Designing a nanobody against a DUF2508 family protein

The target is a DUF2508 family protein from unclassified Lachnospiraceae, and the sequence here may be just one domain of it.

Target sequence: MIFSSRGKKEQALPCFQNDVRAELTELKQRMNEAYARLDYTTDPMLIDSCIYEINATSLRYEYLLGQLKKL

The binder is a nanobody (VHH) of 122 residues, numbered sequentially along the chain rather than by an antibody scheme.

Starting sequence: QVQLQESGGGLVQAGGSLRLSCAASGTDFSRSRMGWYRQAPGKEREFVATIFNTVLIKYADSVKGRFTISRDNAKNTVYLQMNSLKPEDTAVYYCAVKERRSGTRGDEYDYWGQGTQVTVSS

Predicted starting complex, target first:
């Protein structure tokens, strides 16, 4: 629910910022969960999978933070 | 098996800066949490900073804003940039690693370096 931008209707601008903040929160939760799971993961392939997930969520987190700072 | 070697310590005047380095071997560096701890004479060892990646970084309140932790996975090295140093920062600084479990018994391993002395004079 992030577009429909030709109308700067009152709710669109705050809704877009709230949607991005909600995604940042979800990414941080997912990232922290994967980071904690790494402490219990023993299989080398699952360890790699977990680390890829941590780093992917971290990159998207940084991207979205950068988008907010452009406002 | 895991070896950590700190460097960059020394004597510096208050307000000055130092950069500590810690070279790691015997561990899968890019998959490990790296950290810095310090211990002043007569005090317990205290947490300074930890890093996994550019987002998963934590600092002790006493150093936040003055110290910056970073890592270079190509060089298997973690750094601690220390700015605006104060006499109370005087301590032996230790590099530490929390290695991802390597498939034995499910245990986690923590390894420590020998430490490097940082002395901040007024």
């Amino acid at each position: 629910m992030i577009f429909s931008s030709r109308g700067k209707k009152e709710q669109a601008l705050p809704c877009f910022q709230n949607d991005v903040r909600a995604e940042l929160t979800e990414l941080k939760q997912r990232m922290n969960e994967a980071y904690a799971r790494l402490d219990y993961t023993t299989d080398p392939m699952l360890i790699d999978s977990c680390i890829y997930e941590i780093n992917a969520t971290s990159l998207r987190y940084e991207y979205l933070l950068g988008q907010l700072k452009k406002l | 098996q895991v070896q950590l070697q700190e460097s960059g310590g020394g004597l510096v005047q208050a307000g000055g800066s130092l950069r500590l380095s810690c070279a790691a071997s015997g561990t899968d560096f890019s998959r490990s949490r790296m950290g810095w701890y310090r211990q002043a004479p007569g005090k317990e060892r205290e947490f300074v900073a930890t890093i996994f990646n550019t987002v998963l970084i934590k600092y002790a309140d006493s150093v936040k804003g003055r110290f910056t932790i970073s890592r270079d996975n190509a060089k298997n090295t973690v750094y601690l940039q220390m700015n605006s140093l104060k006499p109370e920062d005087t301590a032996v600084y230790y590099c530490a690693v929390k290695e991802r479990r390597s498939g034995t018994r499910g245990d986690e391993y923590d390894y420590w370096g020998q430490g490097t002395q940082v002395t901040v004079s007024s």

The site is a helical surface of the target. It mixes hydrophobic residues, including M31, Y35, L38, I47, I51 and I54, with polar S58 and acidic D39, D48 and E62. The starting binder reaches it with R31 and R33 in CDR1, positions 52 to 56 in CDR2, and R100 in CDR3.

All structures and binding changes here are computed from predicted interfaces, not measured. Each mutant is made from, and compared with, the best design so far, called the template.

1. The first mutation is N to Y at position 53, in CDR2, and its predicted effect is strongly negative. In the template, N53 hydrogen-bonds to the target's S58. The mutant has no reliable docked arrangement, so its contacts cannot be read. A large ring may not fit where the compact amide sits. The starting design remains the template.

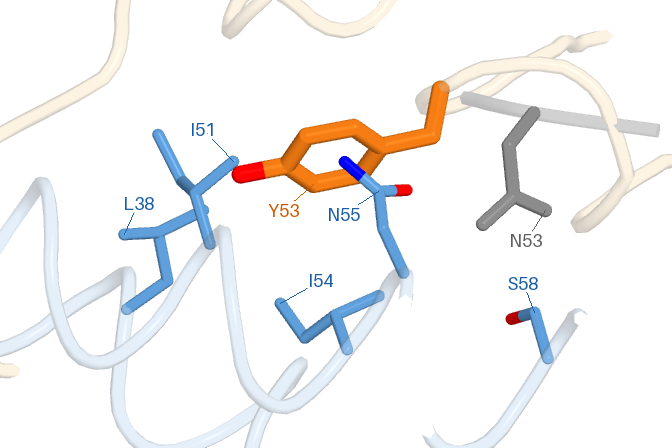
N to Y at binder position 53, overlaid on the template's pose near target I54, N55 and S58, with the old side chain gray, the new one orange and target residues blue. Only one of the repeated predictions is pictured each time, with dashes for its possible hydrogen bonds; the text goes by what most predictions agree on, which may be fewer bonds.

2. With F to L at position 52, also in CDR2, the mutant underperforms badly in silico. F52 lies against the target's Y35, I51 and I54, whereas the leucine version cannot be placed on the target with confidence. Leucine is still hydrophobic, so the likely loss is the broad, flat surface of the ring. F52 stays.

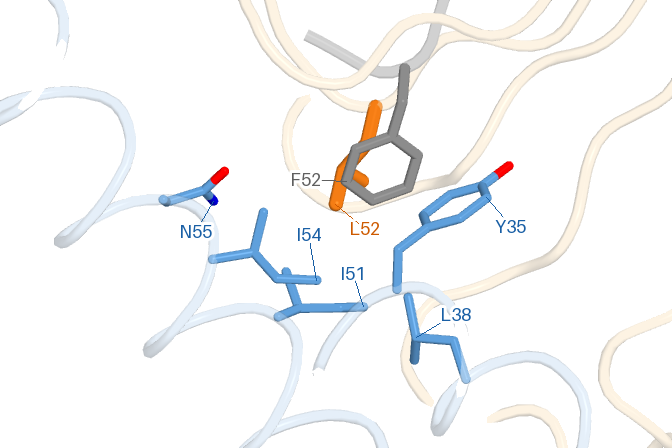
F to L at position 52, with target Y35, L38, I51 and I54.

3. Next comes N to H at position 53, and the predicted effect is sharply negative. Histidine could in principle replace the hydrogen bond from N53 to target S58, but no dependable binding geometry emerges. Taken with the tyrosine mutant, this suggests that a polar group is not enough when its size and shape differ from asparagine's. The template is unchanged.

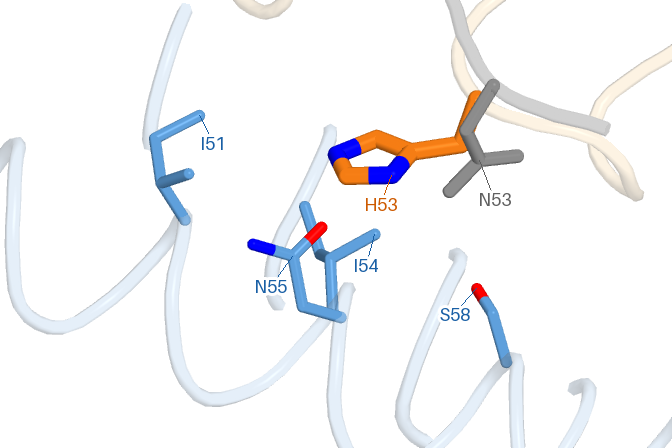
N to H at position 53, with target I51, I54, N55 and S58.

4. Changing R to K at position 33, in CDR1, has an essentially neutral predicted effect. R33 rests against the target's Y35, which K33 only grazes. Lysine keeps the positive charge and a long, flexible chain, which may explain why the lighter contact costs so little. With no clear gain, the template keeps R33.

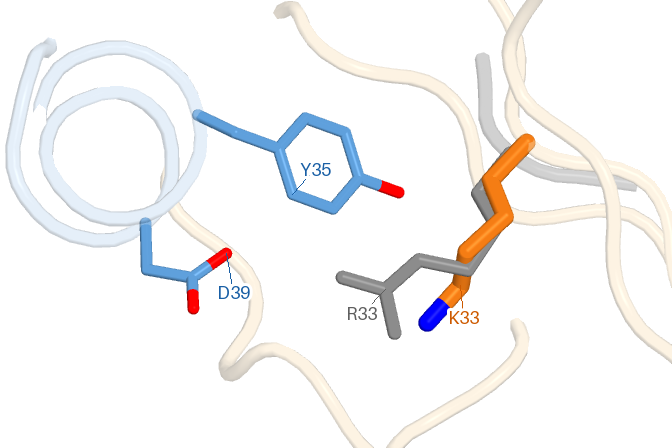
R to K at position 33, with target Y35 and D39.

5. The mutant with E to D at position 108, in CDR3, performs about as well as the template in silico. Neither residue makes a lasting contact with the target. Shortening an acidic side chain outside the interface would be expected to matter little, and the mutation is not carried forward.

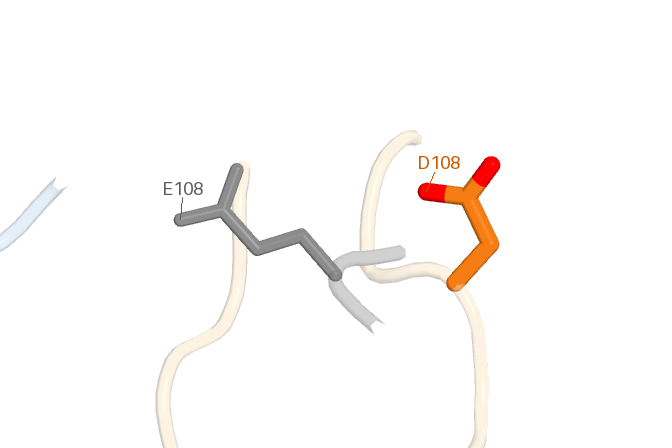
E to D at position 108, with the template overlaid on the mutant's pose and no target residue near enough to draw.

6. For G to E at position 106, in CDR3, the prediction is effectively unchanged. G106 has no stable contact with the target, and E106 only brushes its D39. Neighboring carboxylates can repel each other, but this approach is apparently too glancing to matter. G106 is retained.

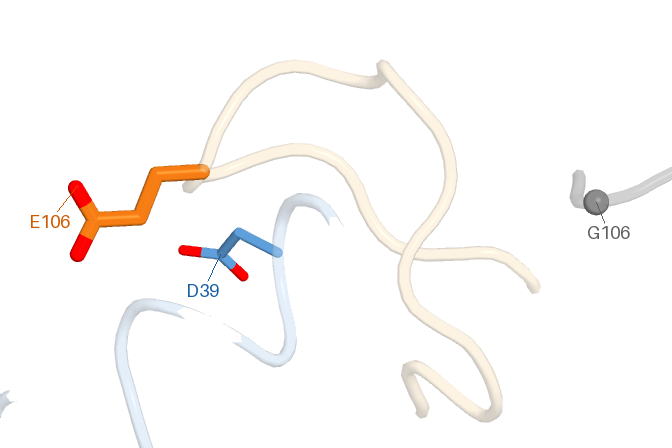
G to E at position 106 beside target D39, with the template overlaid on the mutant's pose.

7. With R to W at position 100, in CDR3, the mutant outperforms the template in silico. R100 packs against the target's L38, hydrogen-bonds to that residue's backbone and forms a salt bridge with D39. W100 gives up the salt bridge, keeps the packing and hydrogen bond at L38, and also reaches I47. The indole offers both an NH donor and a wide nonpolar face, and covering this hydrophobic patch seems to be worth more than the ion pair. This mutant becomes the template.

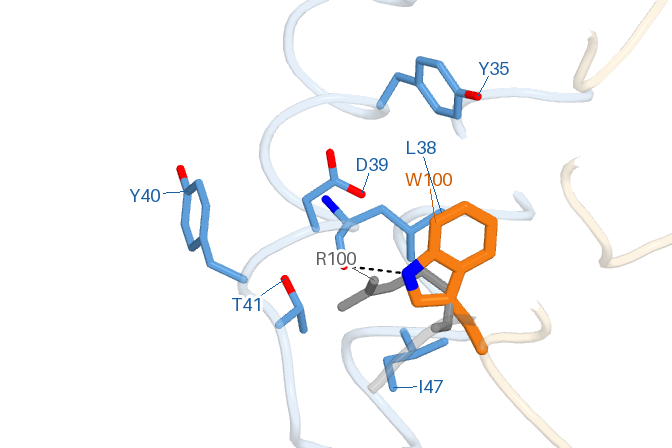
R to W at position 100, with target Y35, L38, D39 and I47.

8. The predicted effect of L to W at position 56, in CDR2, is negative. In the current template, L56 touches the target's Y35. W56 keeps that contact, adds packing on M31 and hydrogen-bonds to N32. Elsewhere, binder R33 gains a hydrogen bond to Y35 and W100 settles against the same ring, but R33 loses a salt bridge it makes with target D39 in this template. That loss, or strain from the bulkier residue, may outweigh the additions, though the contacts do not settle it. L56 stays.

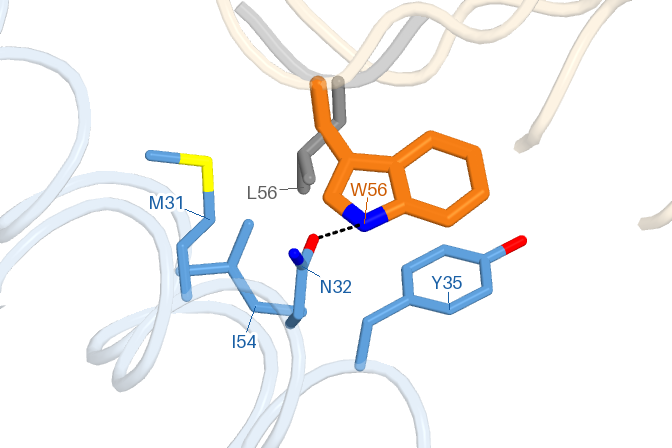
L to W at position 56, with target M31, N32, Y35 and I54.

9. N to Y at position 53 is now made in the template carrying W100, and it underperforms by a wide margin in silico. N53 still hydrogen-bonds to target S58 in this template, and the tyrosine mutant again has no trustworthy pose. The change in CDR3 evidently does not make CDR2 more tolerant of a ring here, so N53 remains.

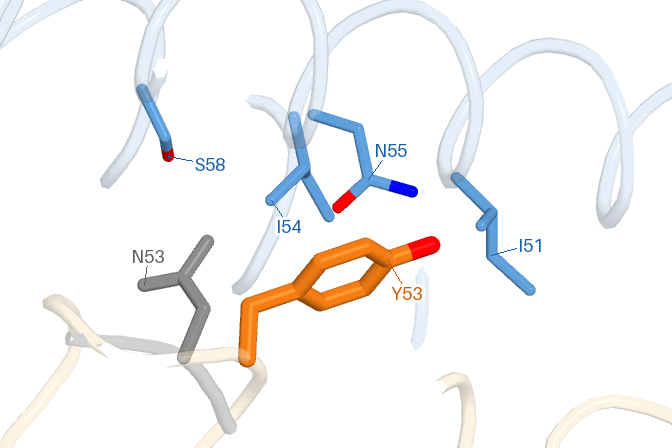
N to Y at position 53, overlaid on the template's pose, with target I51, I54, N55 and S58.

10. Mutating V to D at position 55, in CDR2, has a strongly negative predicted effect. V55 nestles among the target's K28, M31, S58, Y61 and E62, while the aspartate mutant finds no convincing fit. A carboxylate here would probably have to shed water against M31 and Y61 while sitting near the like charge of E62. Nearby K28 does not appear to compensate. The mutation is dropped.

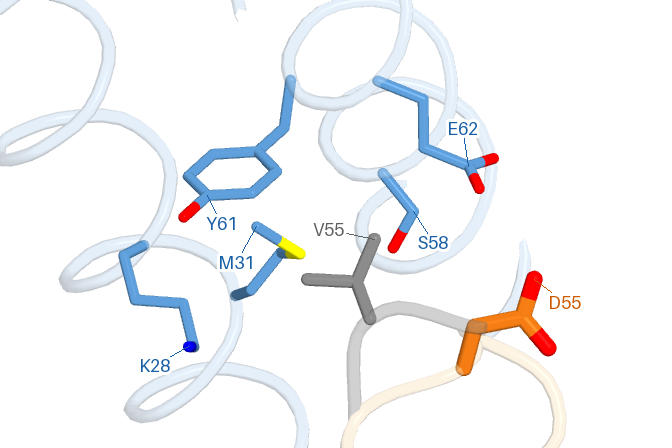
V to D at position 55, overlaid on the template's pose, with target K28, M31, S58, Y61 and E62.

11. L to P at position 56 gives a mutant that underperforms severely in silico. L56 leans on target Y35, but with proline the placement of the whole binder becomes uncertain. Proline has less reach, lacks a backbone NH and restricts the chain's angles, so it may distort CDR2. Since tryptophan also falls short, a medium-sized hydrophobic residue seems to suit this spot, and L56 is kept.

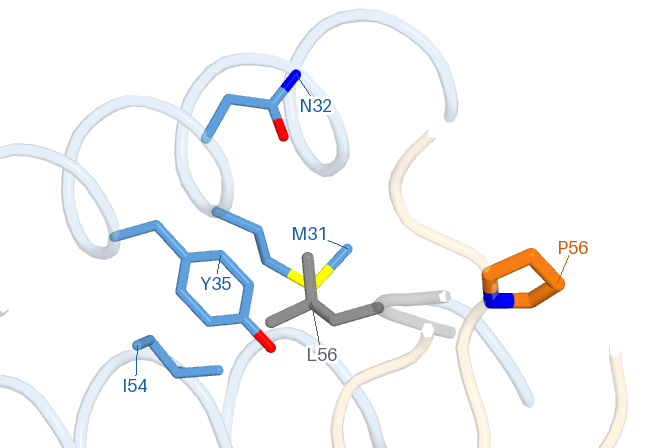
L to P at position 56, with target M31, N32, Y35 and I54.

12. For R to P at position 101, in CDR3, the predicted effect is positive. R101 has no persistent contact with the target, whereas P101 sits against its I47. The binder also gains a hydrogen bond from N53 to target N55, a salt bridge from K98 to D39 and packing of W100 on Y35, while R33 loses its salt bridge with D39. Proline supplies a small nonpolar surface and may also stiffen the loop beside W100. The new template carries both W100 and P101.

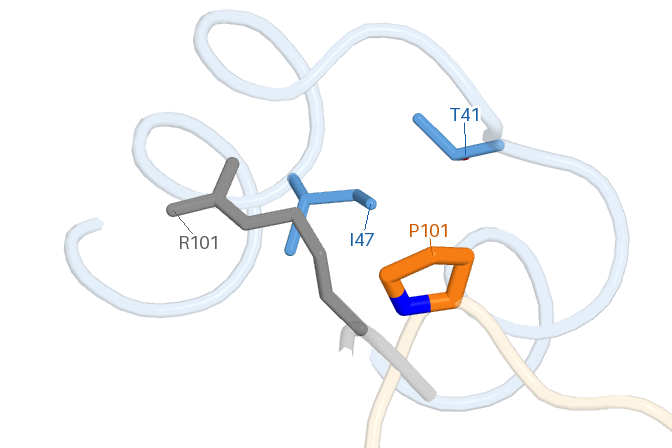
R to P at position 101 beside target T41 and I47, with the template overlaid on the mutant's pose.

13. R to K at position 105, in CDR3, makes no appreciable difference in silico. R105 lies against target D39 and hydrogen-bonds to its backbone. K105 keeps the packing without the hydrogen bond, which suggests that the bond contributes little so long as a long, positive side chain remains. The template keeps R105.

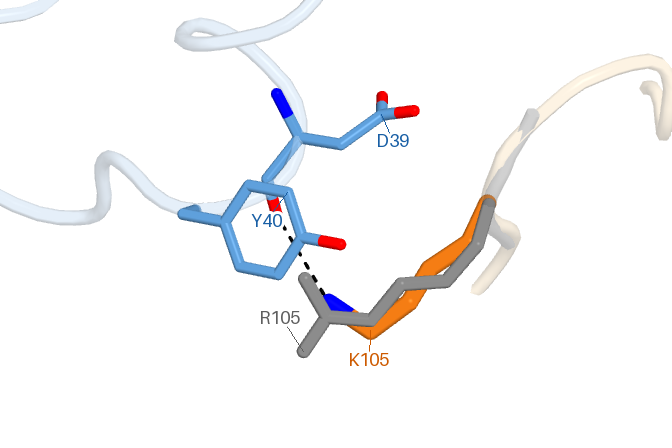
R to K at position 105, with target D39 and Y40.

14. With N to S at position 53, the predicted effect is large and negative. N53 now hydrogen-bonds to both N55 and S58 of the target, and S53 reaches only S58. Binder T54 gains packing on target E62, but V55 loses its own, and W100 loses a hydrogen bond to D39. Keeping the S58 bond is therefore not sufficient. Because a smaller residue and larger ones all do poorly, the particular length and geometry of asparagine probably matter. N53 is retained.

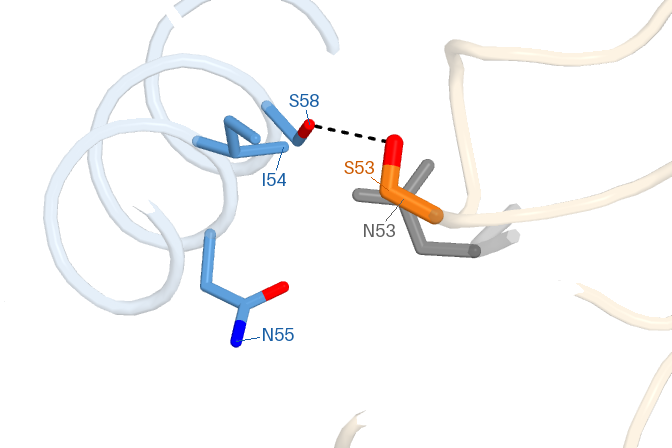
N to S at position 53, with target I54, N55 and S58.

15. The mutant with V to Y at position 55 outperforms the template in silico. Like valine, Y55 packs against the target's M31, S58, Y61 and E62, and it adds a backbone-mediated hydrogen bond with K28. Elsewhere, R33 recovers its salt bridge with D39, F52 reaches L38, and W100 regains the hydrogen bond to the L38 backbone. In exchange, N53 loses its hydrogen bond to target N55, T54 loses one to E62, and K98 no longer pairs with D39. Unlike aspartate, an uncharged ring plausibly covers this partly hydrophobic surface well, although the wider rearrangement may also contribute. Y55 joins W100 and P101 in the template.

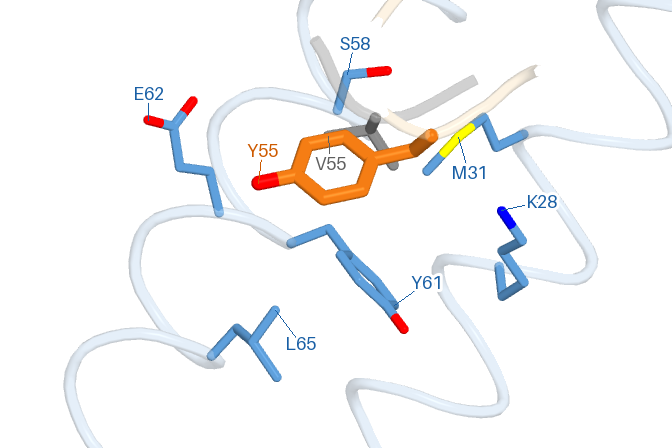
V to Y at position 55, with target K28, M31, S58, Y61 and E62.

16. F to L at position 52, made in this updated template, has a heavily negative predicted effect. F52 spans the target's Y35, L38 and I54, and L52 holds on to Y35 and I54 but misses L38. Other contacts go too: the hydrogen bond from R33 to Y35, and the packing of Y55 on S58 and of P101 on I47. Losses across all the CDRs suggest that the phenyl ring helps seat the whole binder. F52 stays.

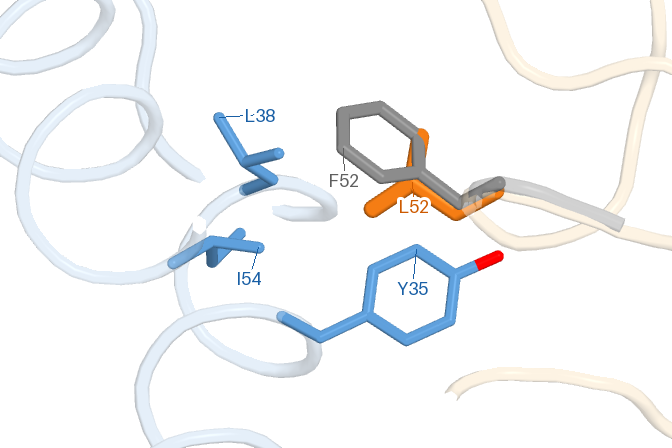
F to L at position 52, with target Y35, L38 and I54.

17. With R to M at position 33, the mutant greatly underperforms in silico. Here R33 packs on the target's Y35, hydrogen-bonds to it and forms a salt bridge with D39. M33 offers only packing, on Y35 and L38, and the binder shifts. Binder R31 gives up its salt bridge with target D48 and its packing on I51, moving to N55 for packing and a backbone hydrogen bond. T50 gains a backbone hydrogen bond with Y35, and F52 leaves L38. Since lysine is tolerated in an earlier template, the positive charge is probably what methionine lacks. R33 is kept.

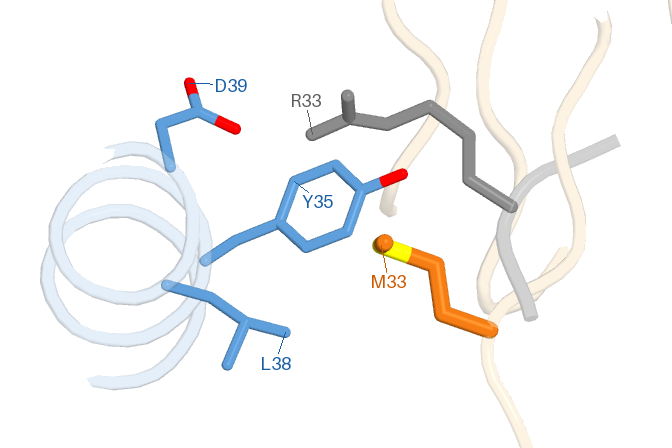
R to M at position 33, with target Y35, L38 and D39.

The best design overall is mutant 15, which carries V to Y at position 55, R to W at position 100 and R to P at position 101. It far outperforms the starting design in silico, and its interface is predicted with confidence.

Final sequence: QVQLQESGGGLVQAGGSLRLSCAASGTDFSRSRMGWYRQAPGKEREFVATIFNTYLIKYADSVKGRFTISRDNAKNTVYLQMNSLKPEDTAVYYCAVKEWPSGTRGDEYDYWGQGTQVTVSS

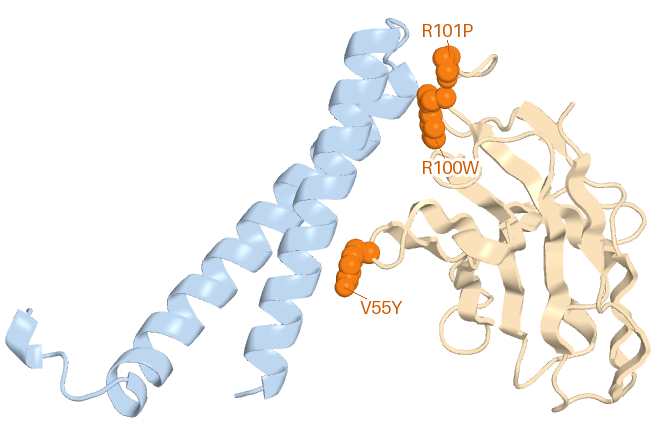
The final complex, with the target pale blue, the binder pale orange and the side chains that differ from the start as orange spheres.

Against this target, the predictions favor broad hydrophobic coverage supported by well-placed polar contacts. They favor aromatic side chains at binder position 52, over the target's Y35, L38 and I54; at position 55, over M31 and Y61; and at position 100, over L38 and I47, with a donor for the L38 backbone. Smaller nonpolar residues complete the surface, with L56 against M31 and Y35, and P101 against I47.

Among the polar contacts, the predictions favor asparagine at position 53, facing target S58, and a positive charge at position 33, near Y35 and D39. Binder R31 pairs with target D48 and packs on I51, though no mutant tests it directly. The mutations tried at positions 105, 106 and 108 change little.

The predictions argue against shrinking F52 to leucine, replacing N53 with a ring or with serine, putting an acid at position 55, putting tryptophan or proline at position 56, and removing the charge at position 33.